The target is the phosphocarrier protein HPr from Bacillota, a small protein that passes phosphate along the bacterial sugar-uptake system by way of its histidine H15. The sequence used here may be one domain of it.

Target sequence: MVEFTTTVGFEEGLHARPAAELVKVCQKALADIKIIKDDLEVNPKSILGILTLGAAHGDKIRILVNGSDENDVAKNLKAFFNK

The site centers on a target helix with a greasy face (I47, L48, L51, with T52 and L53 at its end). Beside it lie the loop around H15, with E12, G13 and A16, and a strand region running from K37 through D38, D39 and L40 to V42. The binder is a small helical protein of 94 residues.

Starting sequence: SEVERAAKAALGKFKATLLKNEGKSDEELKNAIRGVLKNLSYSVLKALLKMVVKQFDLTPEEVDVEGVKTAKDAKKELLKGAVTIMKKAAAMDQ

Co-folded model of the target and the binder:
């Protein structure tokens, strides 16, 4: 299991284009993925899950990745949020 | 404030209701959302509407916050917002 914290750098937050891109990245993973903001946990392989998270620009989120490809998935997600 | 706390609680229920009704008809979704909005005051409903608009990045063309004068108006816009959110999510889905 890989756990890390990152900051939402997109001006529009996790909405519209960034949300659509994030779901595609997460759906390619074999690993189970959880994104946590405050006390809300969502499955980022669901677009509605991402939208209900309500992550805005500057928000910090925790990401948990558990599976055979967890290291590659974590690397890709860190790169995604560093854009 | 007491209004903000009530609106935040309602926002949590609104979000949970959206997730529970993913893939259902507009009328099924609206009926479920009506349950969340039942018995909320105008002040709480308007605060909730503003939170929903911000949380889901809704535009003035999608939901009219400025024109809300009554609890009935606020409920109408919240129902419209719920349907709009589901349409946006479906359009983003692969």
């Amino acid at each position: 299991m890989v756990e890390f914290t990152t900051t939402v750098g997109f001006e529009e937050g996790l909405h519209a284009r960034p949300a659509a891109e994030l779901v595609k990245v997460c759906q390619k993973a074999l690993a189970d993925i959880k994104i946590i903001k405050d006390d809300l946990e969502v499955n980022p392989k669901s677009i509605l899950g991402i939208l209900t998270l309500g992550a805005a620009h500057g928000d910090k989120i925790r990401i948990l990745v558990n599976g055979s490809d967890e290291n590659d998935v974590a690397k890709n997600l860190k790169a995604f949020f560093n854009k | 404030s007491e209004v903000e706390r009530a609106a935040k609680a309602a926002l949590g229920k609104f979000k949970a209701t959206l997730l529970k009704n993913e893939g259902k008809s507009d009328e099924e979704l609206k009926n479920a959302i009506r349950g969340v909005l039942k018995n909320l005051s105008y002040s709480v409903l308007k605060a909730l509407l503003k939170m929903v608009v911000k949380q889901f990045d809704l535009t003035p063309e999608e939901v009219d916050v400025e024109g809300v004068k009554t609890a009935k108006d606020a409920k109408k816009e919240l129902l419209k917002g719920a349907v709009t959110i589901m349409k946006k999510a479906a359009a983003m889905d692969q």

Everything below, structures and outcomes alike, comes from computer prediction; nobody has measured binding in an assay. Each variant is compared with the template, meaning the best design so far, and a substitution is kept only if the variant is predicted to be better.

### Variant 1: D93F

Rank D93F against the template: which is predicted to bind the target more strongly? The template does, and it stays in place. D93 sits in a loop near the binder's C-terminus, where it rests against the target's I47. F93 keeps that contact and reaches the target's V23 and K24 too, so the contacts alone don't explain the loss. One possible reason is that phenylalanine gives up a negative charge close to the basic K24.

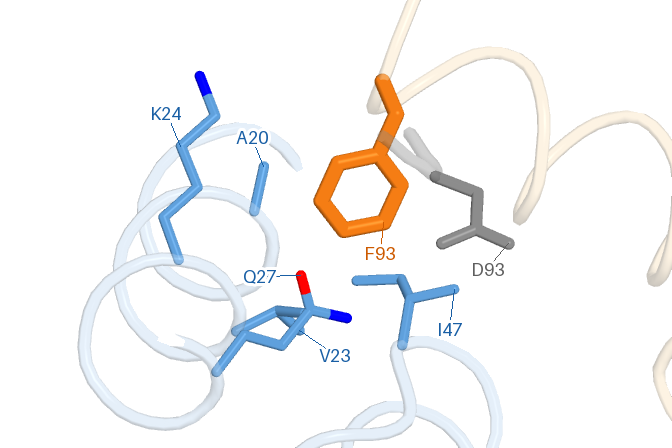
Close-up of D93F with target residues A20, V23, K24, Q27 and I47; the old side chain is gray, the new one orange and the target blue. Each close-up shows one of several predicted models, with close polar atoms joined by dashes; a bond that most other predictions lack is treated as absent in the text.

### Variant 2: K30A

Does the K30A variant lose affinity for the target? No, predicted affinity is preserved, and the template is unchanged. K30 is on the binder's second helix and has no steady contact with the target; neither does A30. Trimming a long charged side chain to a methyl group probably matters little here because the target is out of reach.

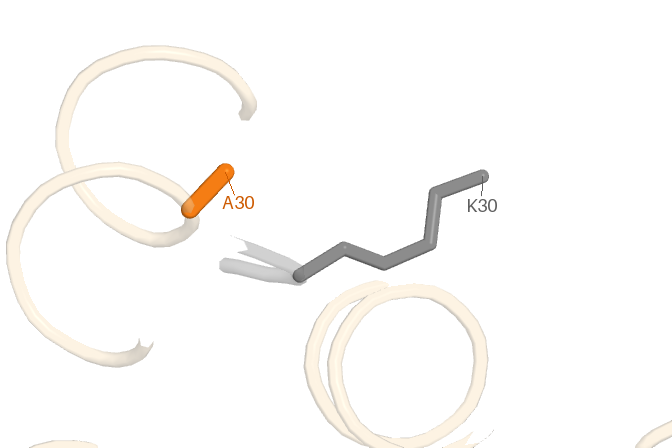
Close-up of K30A, where no target residue is close enough to be drawn.

### Variant 3: K15R

Does the K15R variant outperform the template at binding? No, the two are predicted to perform alike, so K15 stays. On the binder's first helix, K15 packs against the target's T52 and hydrogen-bonds to its backbone. R15 loses that hydrogen bond but still packs on T52 and adds L40. Both side chains are long and positively charged, which may be why the swap is tolerated.

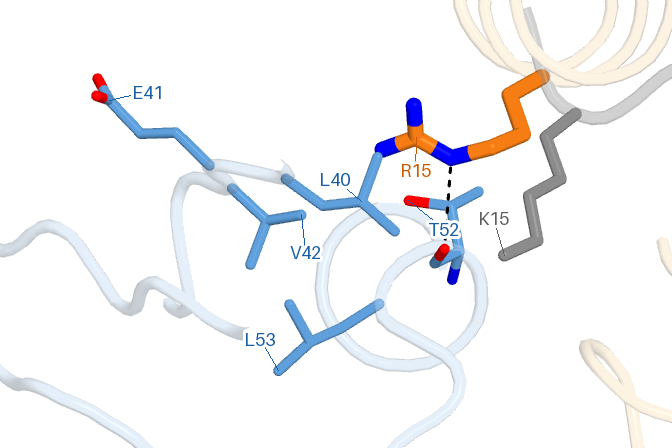
Close-up of K15R with target residues L40, E41, V42, T52 and L53.

### Variant 4: E22I

Tell me whether E22I affects how the binder binds the target. It seems to: predicted binding weakens, and the template keeps E22. This loop residue lies against the target's L48, and I22 does the same, so a greasy side chain brings no new contact. Elsewhere, the binder's M92 loses the target's A16, and D93 trades I47 for S46 while D57 gains a hydrogen bond to the backbone of A16. That is a mixed picture, and it doesn't clearly account for the loss.

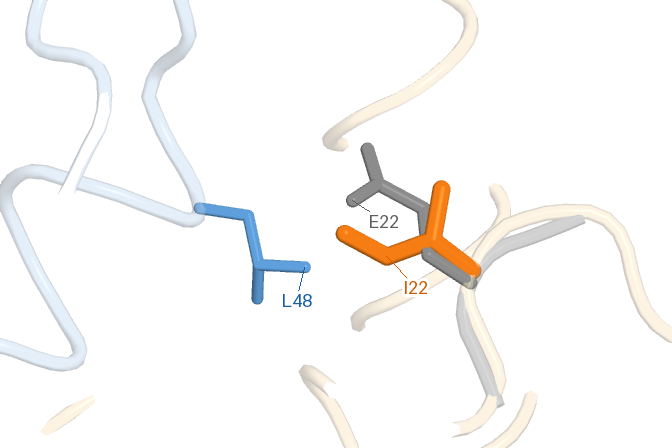
Close-up of E22I beside the target's L48, with the old binder laid onto the new pose.

### Variant 5: L18M

How does L18M change affinity for the target? It probably leaves it unchanged, by the model's estimate, and L18 remains in the template. L18, on the first helix, only grazes the target's L48, and M18 makes the same light contact. Leucine and methionine are both greasy and similar in size, so a near-neutral result is easy to accept.

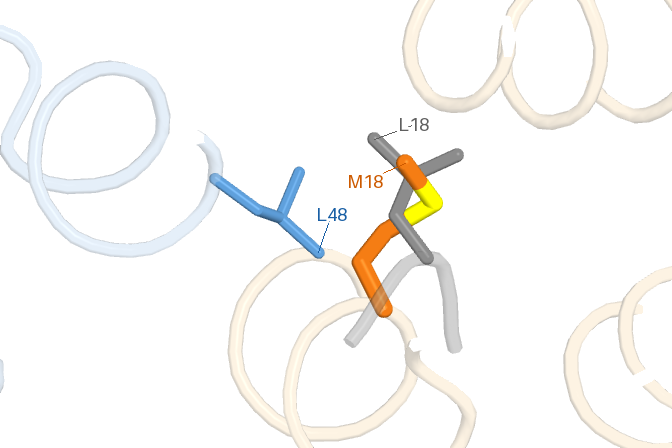
Close-up of L18M with the target's L48.

### Variant 6: K15P

Rank K15P against the template: which is expected to bind more strongly? The template, so K15 stays again. Here the model can't place P15 with any certainty, and the lysine's packing and hydrogen bond at the target's T52 can't be counted on. Proline is a poor fit in the middle of a helix and has no long charged side chain, so either the fold or the contact could be suffering.

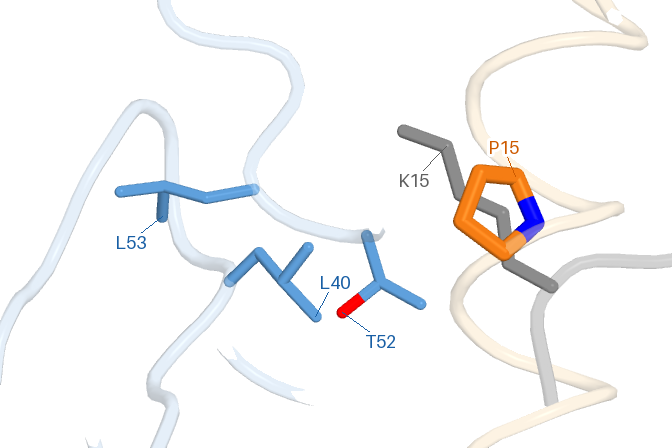
Close-up of K15P with target residues L40, T52 and L53.

### Variant 7: L18W

Does the L18W variant lose affinity for the target? Yes, much of it is predicted to be lost, and the template is kept. The leucine's light touch on the target's L48 gives way to a tryptophan whose position the model can't settle. Methionine is tolerated at this position, so the likely trouble is tryptophan's bulk rather than the loss of leucine itself.

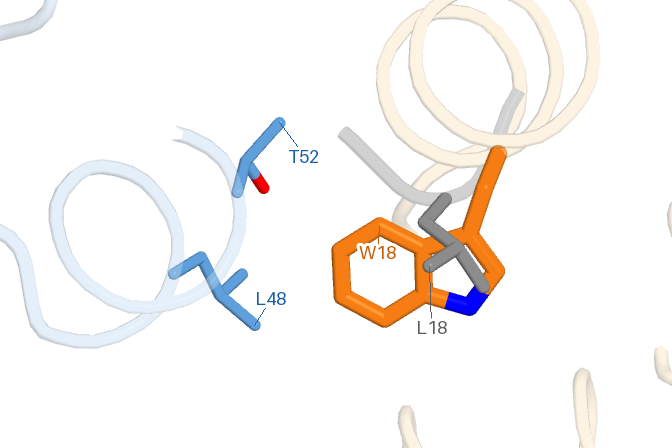
Close-up of L18W with target residues L48 and T52.

### Variant 8: G35E

Does the G35E variant outperform the template at binding? No, the prediction has them performing alike, and G35 stays. This second-helix position has no steady contact with the target, whether it holds glycine or glutamate. As with K30A, a change this far from the interface probably has little to act on, even when it adds a charge.

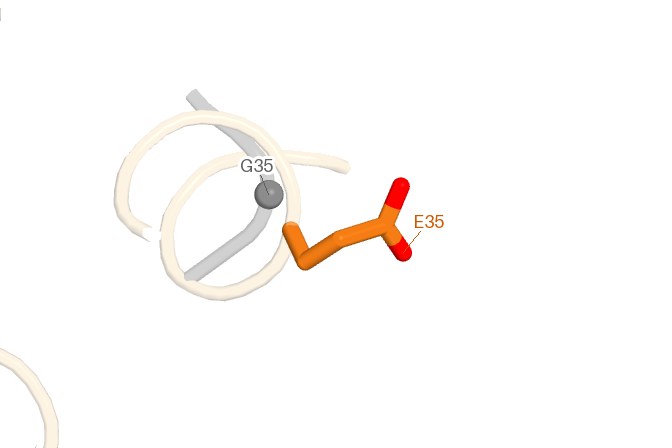
Close-up of G35E, where no target residue is close enough to be drawn.

### Variant 9: L19G/F56L

Tell me whether L19G/F56L affects how the binder binds the target. It seems to, and strongly: predicted binding drops a long way, so neither substitution is carried forward. In the template, L19 on the first helix packs on the target's L48 and T52, while F56 on the third helix packs on L51 and T52. The model is sure of neither new residue's position. Glycine has no side chain to cover that greasy surface, but with both changes made at once, the blame can't yet be assigned.

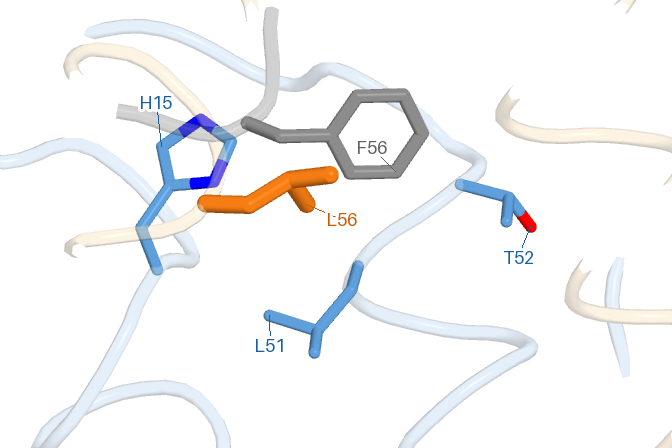
Close-up of F56L from the L19G/F56L variant, with target residues H15, L51 and T52.

### Variant 10: K15R/F56H

How does K15R/F56H change affinity for the target? It probably lowers it, according to the model, and the template stands. R15 now packs on the target's L40 and T52 and hydrogen-bonds to the backbone of T52 and L53, though it sits near the like-charged K37. H56 touches L51 and T52 just as F56 does. Since K15R alone is predicted to be neutral, suspicion falls on histidine, which is more polar than phenylalanine against a largely greasy patch, but the pair may also interact.

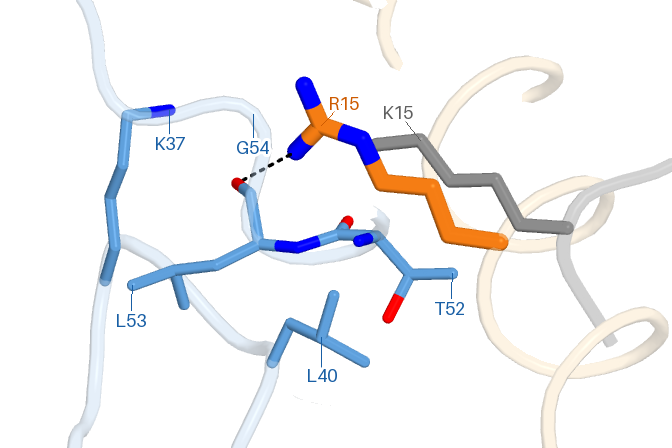
Close-up of K15R from the K15R/F56H variant, with target residues K37, L40, T52, L53 and G54.

### Variant 11: D57R

Rank D57R against the template: which is predicted to bind the target more strongly? The variant appears stronger, and D57R joins the template. D57, in the loop after the third helix, packs against the target's H15. R57 keeps that contact and adds a hydrogen bond to the backbone of E12. The longer side chain probably makes that reach possible, and its positive charge should also sit comfortably near an acidic residue.

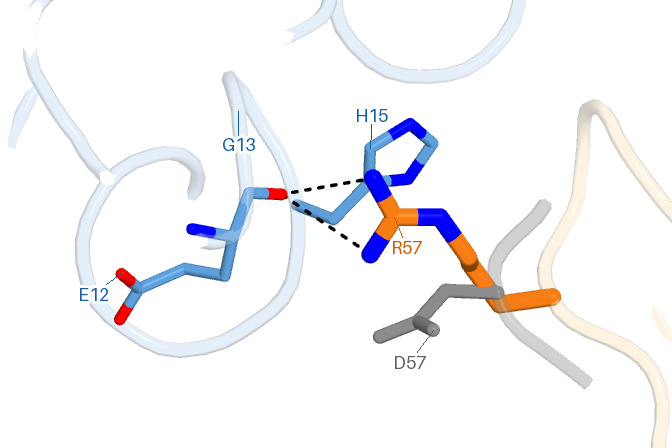
Close-up of D57R with target residues E12, G13 and H15.

### Variant 12: F56L

Does the F56L variant, now built on D57R, lose affinity for the target? No, it is predicted to gain affinity, and F56L is carried forward. L56 keeps the target's T52 but gives up L51. Meanwhile the binder's K15 newly packs on L40 and hydrogen-bonds to the backbone of L53, at the price of sitting near K37. R15 makes much the same contacts in the weaker K15R/F56H variant, so they can't be the whole story; leucine being both smaller than phenylalanine and greasier than histidine may matter. The result also points to L19G as the likelier culprit in L19G/F56L, although the templates differ.

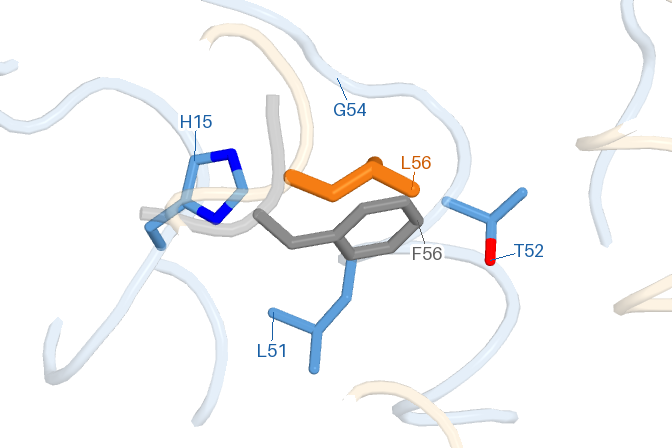
Close-up of F56L with target residues H15, L51, T52 and G54.

### Variant 13: G12L

Does the G12L variant outperform the template at binding? Yes, it is predicted to, and G12L is kept. G12, near the start of the first helix, has no steady contact with the target. L12 packs on D39 and L40. Leucine against leucine is a natural greasy pairing, so the gain plausibly comes from covering surface that glycine leaves bare.

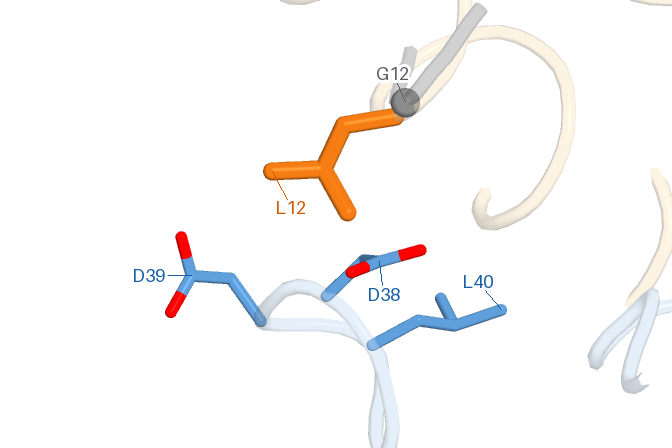
Close-up of G12L with target residues D38, D39 and L40.

### Variant 14: M86Q

Tell me whether M86Q affects how the binder binds the target. It doesn't appear to, in the model's view, and M86 stays. This fourth-helix residue packs on the target's L48, and Q86 does too. The two side chains are similar in length, which may be enough to preserve the contact despite glutamine's polarity.

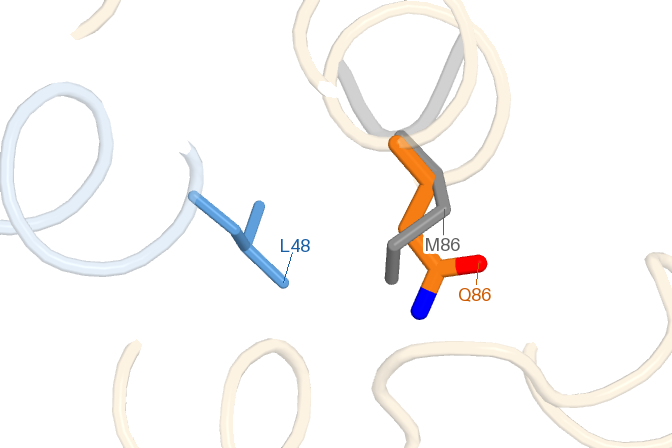
Close-up of M86Q with the target's L48.

### Variant 15: A89W

How does A89W change affinity for the target? It probably lowers it by a wide margin, so the template keeps A89. A89, on the fourth helix, packs on the target's L48; W89 covers L48, L51 and T52. Yet the binder loses K15's hydrogen bond to the backbone of T52, E22's hydrogen bond to S46, and the one from Q55's backbone to H15. Tryptophan is probably too bulky here, gaining surface locally while disturbing the rest of the interface.

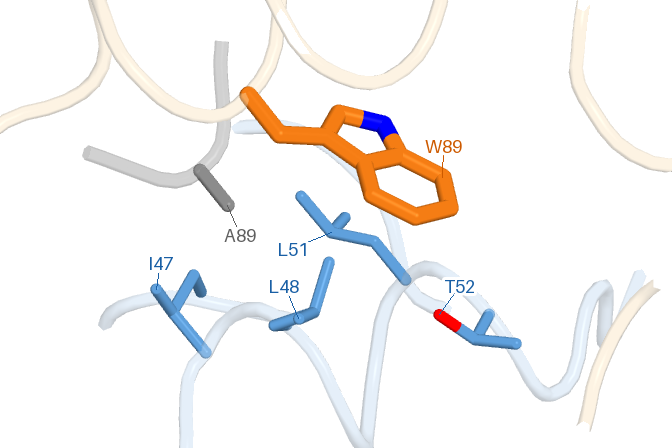
Close-up of A89W with target residues I47, L48, L51 and T52.

### Variant 16: A16R/K88R

Rank A16R/K88R against the template: which is expected to bind more strongly? The variant, and both substitutions are carried forward. A16, on the first helix, merely brushes the target's L40, while R16 hydrogen-bonds to the backbone of D39. On the fourth helix, K88 has no steady contact and R88 only skims L51. A positive charge near D38 and D39 makes sense, so R16 looks like the larger contributor, but neither change is tested alone.

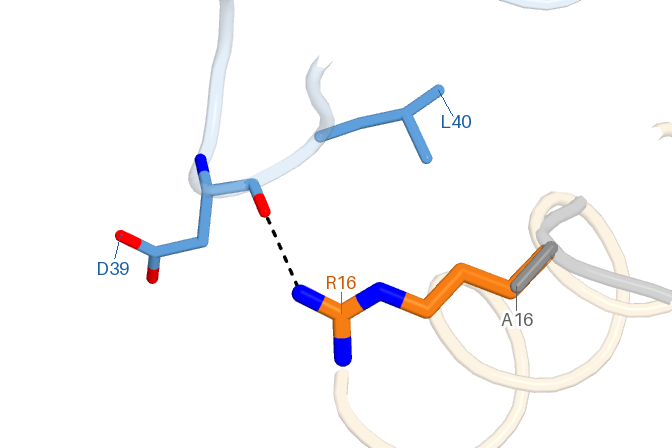
Close-up of A16R from the A16R/K88R variant, with target residues D39 and L40.

### Variant 17: K15N

Does the K15N variant lose affinity for the target? Yes, some affinity is predicted to be lost, and K15 stays. N15 still packs on the target's L40 and T52 and moves away from K37, but it loses the hydrogen bonds to the backbone of T52 and L53. Nearby, L56 lets go of T52, and Q55's backbone bond to H15 is replaced by a side-chain bond to the backbone of T52. Asparagine is short and uncharged; the length and charge shared by lysine and arginine seem to be what this position needs.

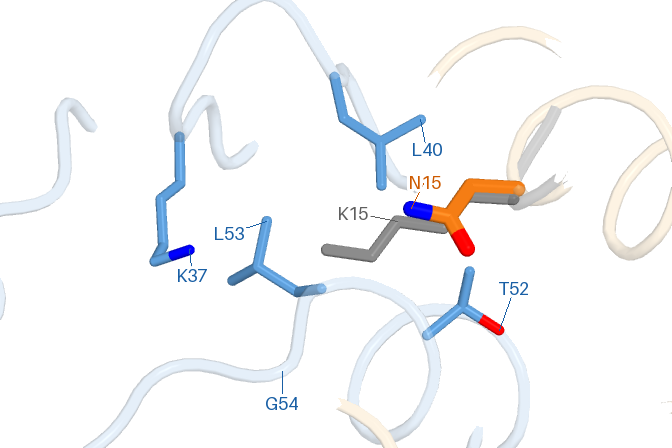
Close-up of K15N with target residues K37, L40, T52, L53 and G54.

### Variant 18: Q55W/A89G

Does the Q55W/A89G variant outperform the template at binding? No, it is predicted to underperform badly, and neither substitution is kept. Q55, on the third helix, hydrogen-bonds to the target's H15 through its backbone. W55 loses that bond, packing instead on T52 and bonding to the backbone of L51, while L56 loses T52. G89 only skims I47 and L51, where A89 packs on L48. Tryptophan's bulk and glycine's missing side chain could each do harm, and the pair can't be separated.

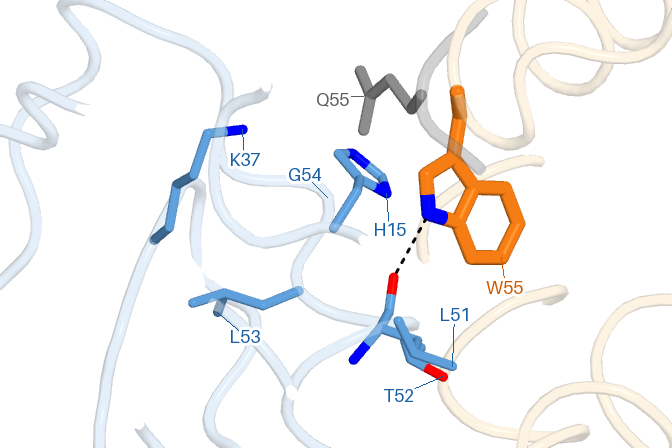
Close-up of Q55W from the Q55W/A89G variant, with target residues H15, K37, L51, T52, L53 and G54.

### The best design

The overall best is the starting design with G12L, A16R, F56L, D57R and K88R. It is predicted to bind far better than the start, with a confidently modelled interface.

Final sequence: SEVERAAKAALLKFKRTLLKNEGKSDEELKNAIRGVLKNLSYSVLKALLKMVVKQLRLTPEEVDVEGVKTAKDAKKELLKGAVTIMKRAAAMDQ

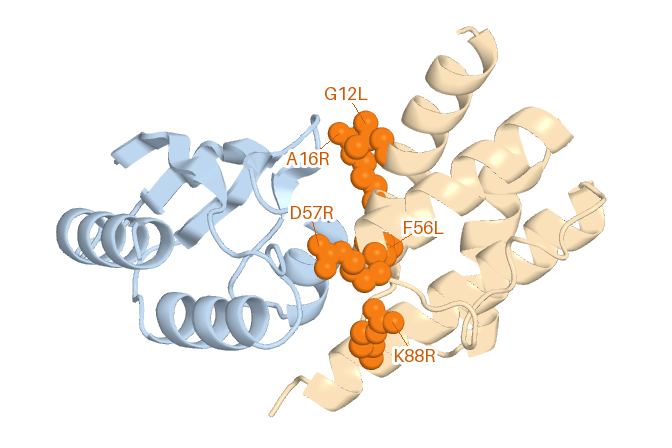
The whole final complex, with the target in pale blue, the binder in pale orange and the side chains that differ from the start as orange spheres.

### What this target wants from a binder

The predictions favor a greasy core with polar and basic contacts around it. Against the target's helix, L19 covers L48 and T52, and its loss is the likely problem in L19G/F56L. Position 56 favors leucine over phenylalanine, and probably over histidine. M86 rests on L48, where glutamine serves about as well, and M92 reaches A16 and I47.

At the edges, the predictions favor long basic side chains. Position 15 accepts lysine or arginine, but not asparagine or proline. R57 suits the loop of E12 and H15, and R16 probably helps beside D39, though it is tested only together with K88R. L12 adds greasy cover over L40.

The main thing to avoid is bulk where the fit is close. Tryptophan is predicted to be costly at 18 and 89, and perhaps at 55, where the backbone bond to H15 seems worth protecting. Alanine at 89 is the safe choice; glycine there is unproven. Extra contact isn't a reliable guide either: D93F and A89W both touch more of the target at the changed position, yet are predicted to bind worse. Keeping E22 and D93 is also favored, for reasons the contacts leave unclear. Positions 30 and 35, away from the target, seem free to vary, at least for the changes tried here.